# Fitting a minibinder to a hemerythrin family protein

The target is a hemerythrin family protein from a Rhodospirillaceae bacterium: MTLMALINWHTGFETGILSVDVEHREMLKLLNDLHNELCRDPKSNGVIFFLGEVYANIVAHFALEEKIMREIAYDDYRTHKDQHERLLGDIRKIIDDHRGRGYGGAPHLLADLLKDWFEEHFHVYDARLALVSEGRPIS

The starting binder has 76 residues: MEREPTIEELKTILDFLENGKKDELKDFIENIEGFESSKTFRQLKYLIEAYLADDEDILDFLKDRVKFLIEKKENQ

Structure prediction before any mutation:
Amino acid sequence: MTLMALINWHTGFETGILSVDVEHREMLKLLNDLHNELCRDPKSNGVIFFLGEVYANIVAHFALEEKIMREIAYDDYRTHKDQHERLLGDIRKIIDDHRGRGYGGAPHLLADLLKDWFEEHFHVYDARLALVSEGRPIS
Amino acid sequence: MEREPTIEELKTILDFLENGKKDELKDFIENIEGFESSKTFRQLKYLIEAYLADDEDILDFLKDRVKFLIEKKENQ
Repeated sequence: MTLMALINWHTGFETGILSVDVEHREMLKLLNDLHNELCRDPKSNGVIFFLGEVYANIVAHFALEEKIMREIAYDDYRTHKDQHERLLGDIRKIIDDHRGRGYGGAPHLLADLLKDWFEEHFHVYDARLALVSEGRPIS
Repeated sequence: MEREPTIEELKTILDFLENGKKDELKDFIENIEGFESSKTFRQLKYLIEAYLADDEDILDFLKDRVKFLIEKKENQ
């Protein structure tokens, strides 16, 4: 069995907002744990557990970002929140399909989707939020 | 070592959520020691703060999350 990280942390993921960066690191750890369990045993109860933890982490992370956006009266609030709502809908559908039928034939599809989403959300949406919230360069 | 929520703490939170006791819930989470050092509590804090800021759509998920955490601990 080969254990490989789906996503490695690098400085490009840092927003400079401490609370957001903490949650990003926790999300990455959970995504890598889910990936490792999918590689080990895609039908295990461990996959179901990590998938639930990833989903809960994402909901809480979005709640934190939306709180920040409300506190600063963020002018792109609706666009950012719409992206949150779209992704949560996609993830819930995938989770429901997994519980009903399993991902026996495509166990890595969910991990790849979450990886692509995390990278897009981070580099497009959270980076802009970080710049607006502080108004200073992040070294 | 991270501090995890106790079953008693989780049941108290669930009771406040089920009965709409927002003021009591706010007071309770503000007085929990070690809240910021616990990953689970940090996540619950963000969800609860959204609920207290009138995001009523999050309530069903939040109740289900707390019930799941209680069940998980009872099965350990």

The binder's third and fourth helices lie on a helical target surface, where nonpolar residues such as Phe49, Ala56, Val59 and Leu64 mingle with the acidic Glu23, Glu26 and Glu53. Every structure and outcome here is a model's prediction, untested by experiment. Each step makes one or two swaps in the parent sequence, the best binder so far.

## Contacts along both helices

Step 1 combines Y46W and R65A. Binder Tyr46 rests against target Glu23 and Leu64, while binder Arg65 pairs with target Glu53 and touches Ala56. Which is predicted to bind more tightly, variant or parent?

Result: The parent, by far. The variant has no reliable pose, and neither swap can be singled out.

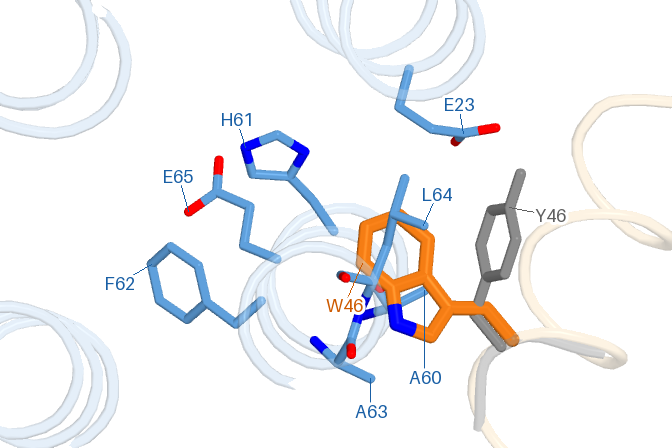
Y46W overlaid on the parent's pose near target Glu23 and Leu64, with the old side chain gray, the new one orange and target residues blue. These views use one predicted model apiece and draw its polar contacts as dashes; the text goes by what most predictions agree on, which may be fewer bonds.

Step 2 tries R65A alone, removing the arginine that meets target Glu53. Does predicted affinity improve?

Result: No, it drops sharply. Ala65 still touches target Ala56, but the binder shifts, losing salt bridges to Glu53, Glu23 and Lys67. The Glu53 pairing probably helps hold it in place.

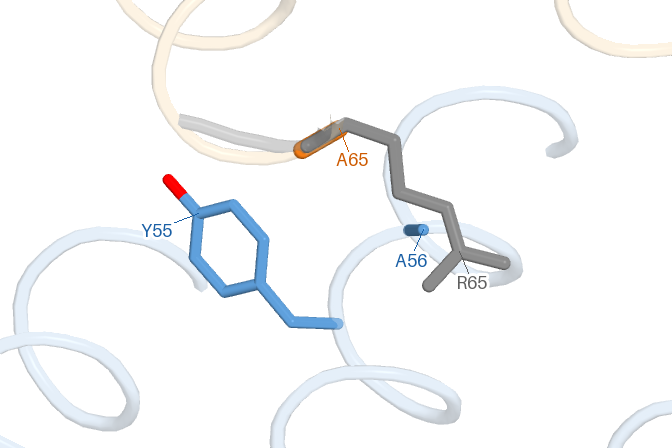
R65A by target Tyr55 and Ala56, with the old binder overlaid on the new pose.

Step 3 combines K39F and K72W. Binder Lys39 forms a salt bridge with target Glu26, and binder Lys72 grazes target Phe49. Do the predictions make this variant a priority?

Result: No, predicted binding falls steeply, and no dependable pose emerges. The lost charge pair or the added bulk could be responsible.

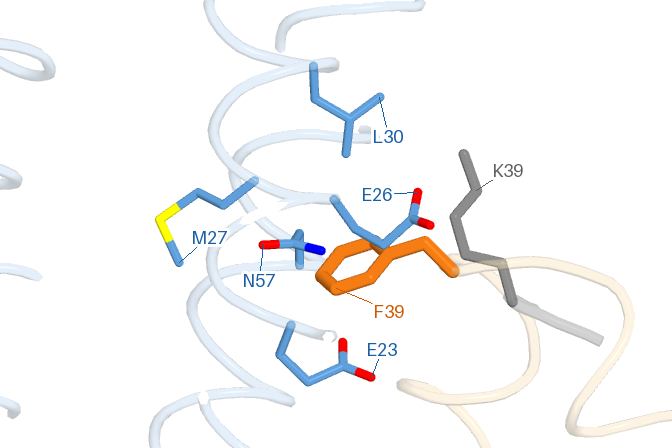
K39F overlaid on the parent's pose near target Glu23 and Glu26.

Step 4 makes E49Q and F61A. Binder Glu49 pairs with target Lys67, and binder Phe61 covers target Tyr55, Ala56 and Val59. Is this a predicted improvement?

Result: No, it is a large setback, with no trustworthy pose. Alanine may leave a nonpolar patch uncovered, though the neutralized glutamate could also matter.

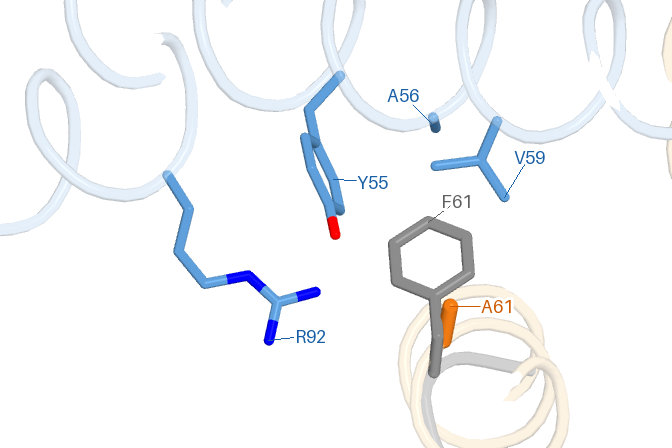
F61A near target Tyr55, Ala56 and Val59.

Step 5, R65F, puts an aromatic ring where the binder's arginine meets target Glu53 and Ala56. Is modelled binding enhanced?

Result: No, it is greatly diminished. Phe65 touches target Ala56, but the Glu53 and Lys67 salt bridges disappear. Bulk apparently cannot replace a positive partner for Glu53.

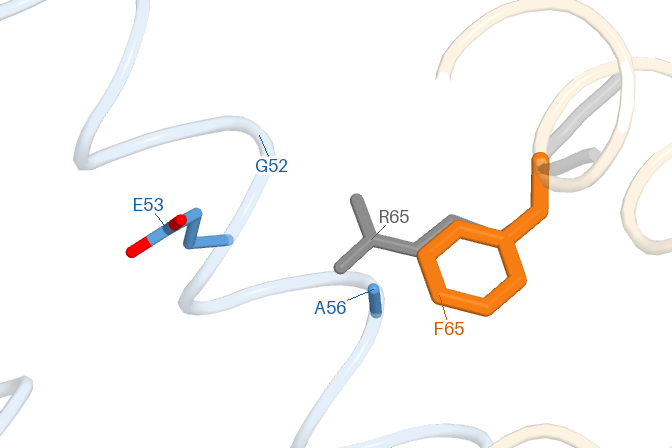
R65F beside target Glu53 and Ala56.

## Helix 4 and its neighbors

Step 6 is I58Y. Binder Ile58 leans on target Val59. Does the swap tighten or loosen the modelled complex?

Result: It tightens the complex, and I58Y joins the parent sequence. Tyr58 keeps target Val59, reaches Ala63, and hydrogen bonds to Glu66 and the Ala63 backbone. A ring tipped with a hydroxyl seems suited to this border between nonpolar and polar surface.

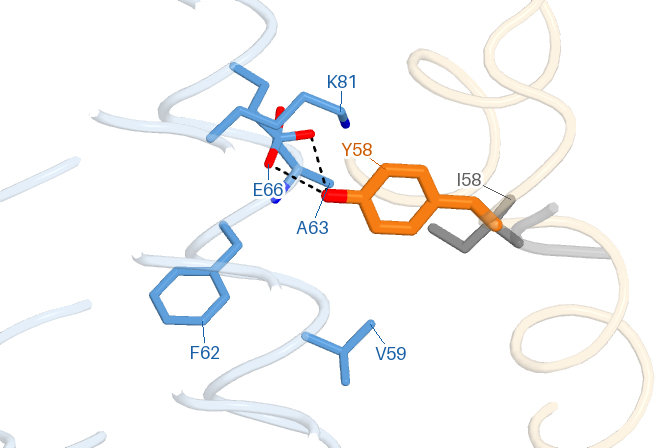
I58Y among target Val59, Ala63 and Glu66.

Step 7 combines R65A and K72R. Binder Arg65 still pairs with target Glu53, while binder Lys72 has no lasting contact. Which has the higher predicted affinity, variant or parent?

Result: The variant, so both swaps are kept. Ala65 touches target Ala56, and Arg72 lies against Phe49 and Phe50 while pairing with Glu53. That handover may explain why losing Arg65 is now tolerated, although Tyr58 is also new since step 2.

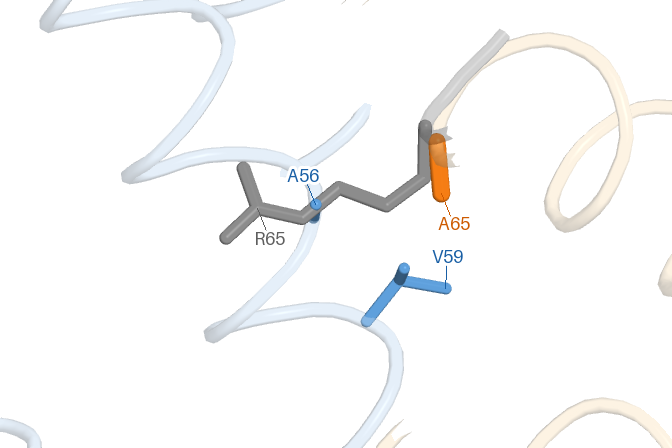
R65A by target Ala56 and Val59, with the old binder overlaid on the new pose.

Step 8 makes E2D and F68R. Binder Glu2 sits in a loop without steady target contact, while binder Phe68 nestles against target Gly52, Tyr55, Arg92 and Ile95. Does computed affinity rise?

Result: No, it falls a long way. Asp2 makes no lasting contact, and Arg68 retains only target Gly52, suggesting that the ring's packing is missed.

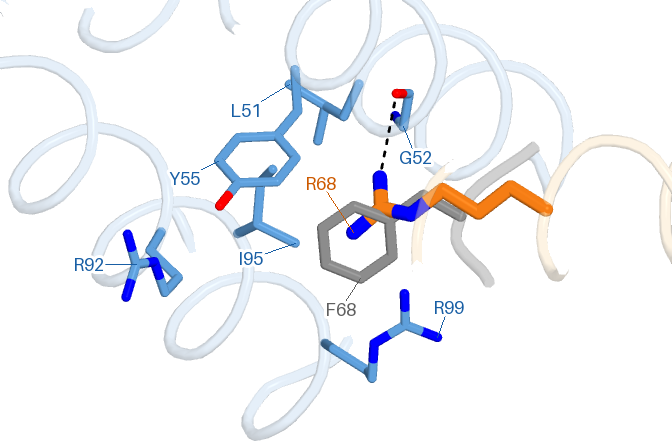
F68R near target Gly52, Tyr55, Arg92 and Ile95.

Step 9 tests F68R alone, replacing that same ring. Should this binder be prioritized?

Result: No, predicted binding is much weaker. Arg68 finds no steady partner, and neighboring binder residues lose touch with target Phe49, Phe50 and Ala56. This swap alone is enough for a large loss.

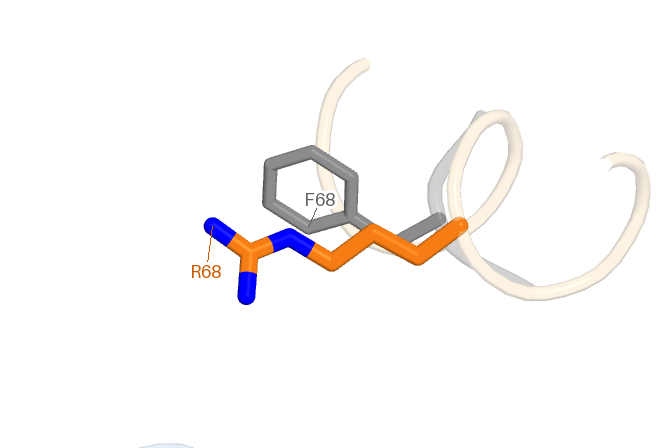
F68R with the old binder overlaid on the new pose, and no target residue close enough to draw.

Step 10 pairs F68R with E49D. Binder Phe68 sits by target Tyr55 and Ile95 as before, and binder Glu49 now only brushes target Lys67. Does the model see an improvement?

Result: No, it is on par, and the parent stays. Asp49 has no steady contact. Arg68 touches target Gly52 and Tyr55, close to the like charges of Arg92 and Arg99, and binder Tyr46 gains a hydrogen bond to target Glu23. The contacts do not clearly explain the recovery, but the cost of F68R evidently depends on context.

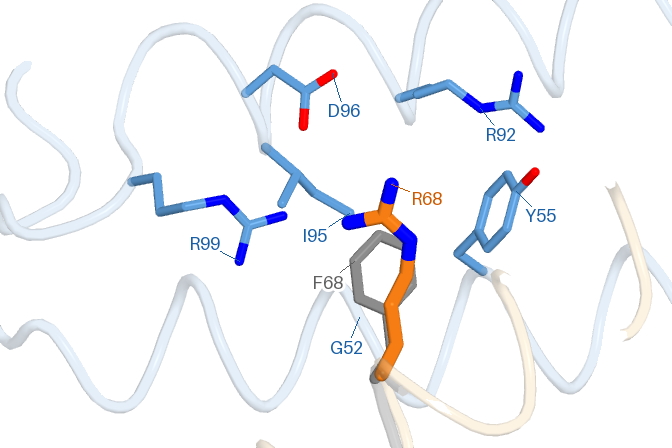
F68R among target Tyr55, Arg92 and Arg99.

Step 11 is E71P. Binder Glu71 touches target Phe49 and pairs with Arg99. Is predicted binding enhanced?

Result: No, it is diminished. Pro71 makes no stable contact, and the pose shifts. Proline lacks the backbone hydrogen that a helix uses for bonding, so it may distort helix 4.

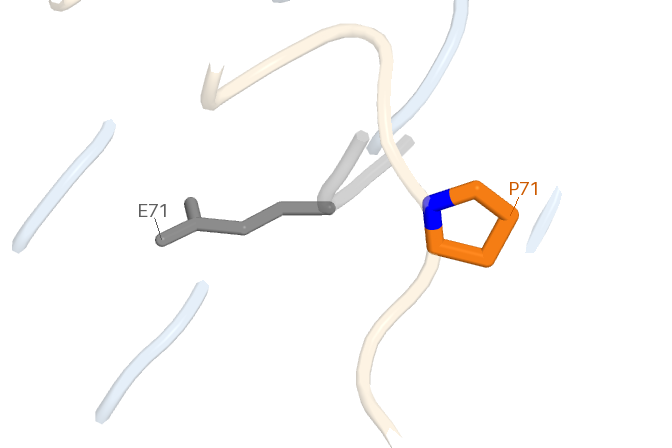
E71P with the old binder overlaid on the new pose, and no target residue near enough to show.

## The middle of the site and its edges

Step 12 is L47F. Binder Leu47, on helix 3, fits against target Val59 and Ala60. Does the computed complex tighten or loosen?

Result: It loosens greatly, leaving no convincing pose. The rigid ring is probably too large for this close fit.

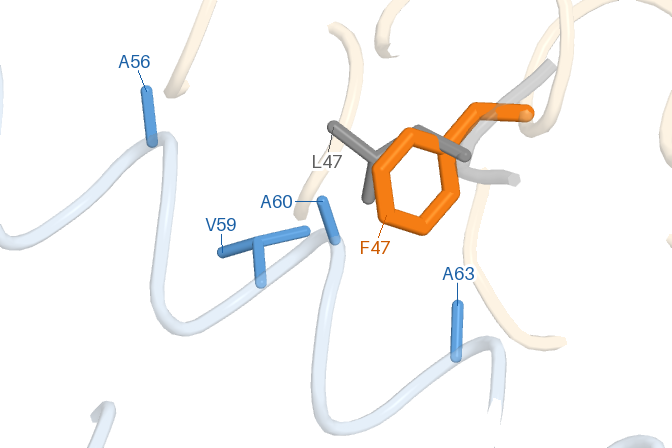
L47F near target Val59, Ala60 and Ala63.

Step 13 combines D55T and R72M. Binder Asp55, in a loop, pairs with target Lys81 but lies near the like-charged Glu66. Binder Arg72 meets target Phe49, Phe50 and Glu53. Which is expected to bind more tightly, variant or parent?

Result: The parent, by a wide margin. Thr55 loses contact, Met72 keeps only target Phe49, and the binder shifts. This fits Glu53 needing a positive partner, though the Lys81 bridge vanishes too.

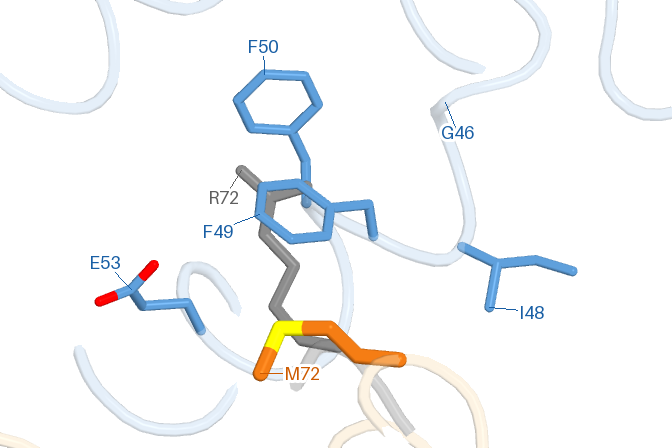
R72M beside target Phe49, Phe50 and Glu53.

Step 14 makes F61L and E71V. Binder Phe61 now touches target Val59 and Leu88, while binder Glu71 meets target Phe49 and Arg99. Does predicted affinity improve?

Result: Yes, and both swaps enter the parent sequence. Leu61 keeps both contacts, and Val71 keeps target Phe49 without the Arg99 bridge. Binder Tyr46 and Tyr58 gain hydrogen bonds to target Glu23 and Arg70, respectively. Smaller nonpolar side chains may let the helices settle, but the credit cannot be divided.

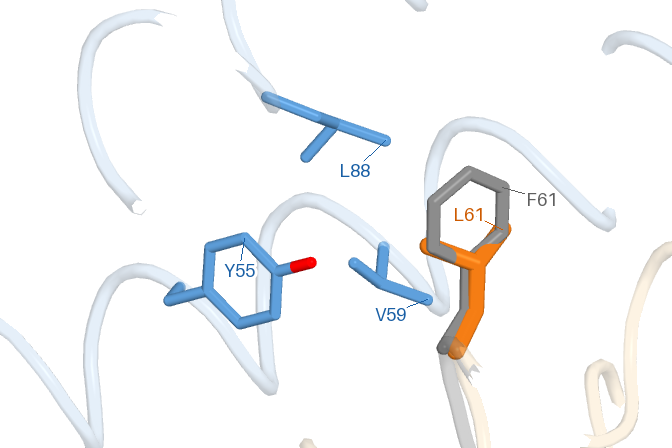
F61L by target Tyr55, Val59 and Leu88.

Step 15 combines K11R and K39R. Binder Lys11, on helix 1, has no steady target contact, and binder Lys39 pairs with target Glu26. Is there reason to prioritize the variant?

Result: Not particularly: predicted binding is about the same, so the parent stays. Arg11 finds no partner, while Arg39 touches target Glu26 and pairs with Glu53. One salt bridge seems simply to replace another.

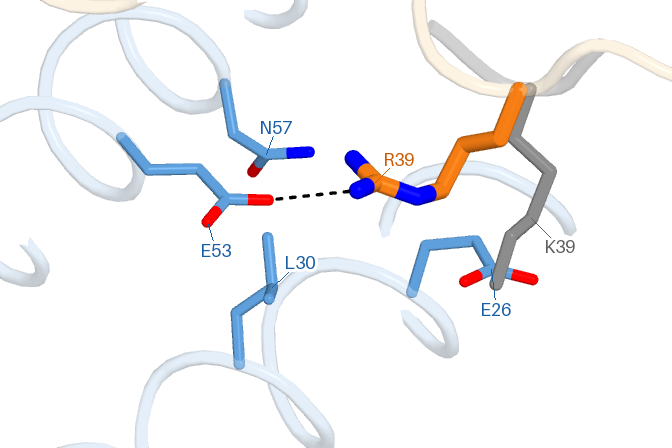
K39R near target Glu26 and Glu53.

Step 16 tries Y46W alone. Binder Tyr46 rests on target Glu23 and Leu64 and hydrogen bonds to Glu23. Is this an improvement in modelled binding?

Result: No, it is a setback. Trp46 touches both residues but loses the hydrogen bond, so tyrosine's hydroxyl or smaller ring probably fits better.

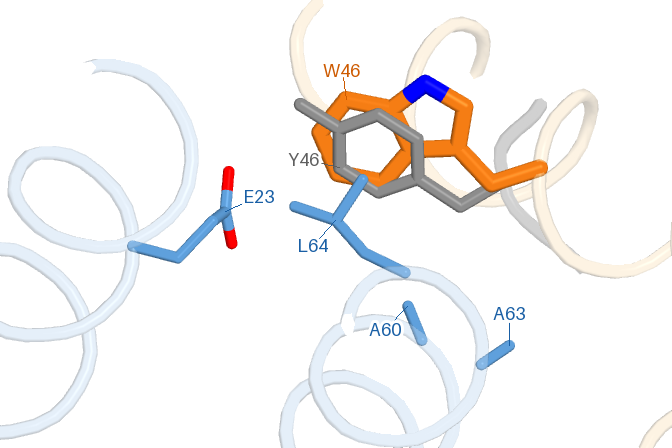
Y46W beside target Glu23 and Leu64.

## What the target wants

The best design comes from step 14. It carries I58Y, F61L, R65A, E71V and K72R, has a confidently modelled interface, and is predicted to bind far better than the start: MEREPTIEELKTILDFLENGKKDELKDFIENIEGFESSKTFRQLKYLIEAYLADDEDYLDLLKDAVKFLIVRKENQ

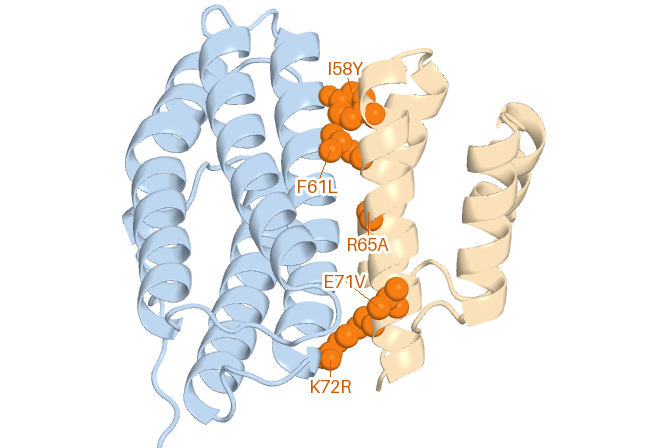
The final complex, with the target pale blue, the binder pale orange and the changed side chains as orange spheres.

The predictions favor moderately sized nonpolar side chains in the middle: binder Leu47 and Leu61 around target Val59. Along helix 4, they favor binder Phe68 against target Tyr55 and Ile95, and Val71 against target Phe49. At the polar borders, they favor tyrosines that both pack and hydrogen bond, with binder Tyr46 reaching target Glu23 and binder Tyr58 reaching target Glu66 and Arg70.

The best models also give the target's acidic residues positive partners: binder Lys39 for Glu26, Arg42 for Glu23 and Arg72 for Glu53. Alanine at binder position 65 succeeds only in designs that also carry Tyr58 and Arg72.

The predictions argue against leaving target Glu53 unpaired, and against phenylalanine at binder position 47, tryptophan at 46, proline at 71 and, in most settings tried, arginine at 68.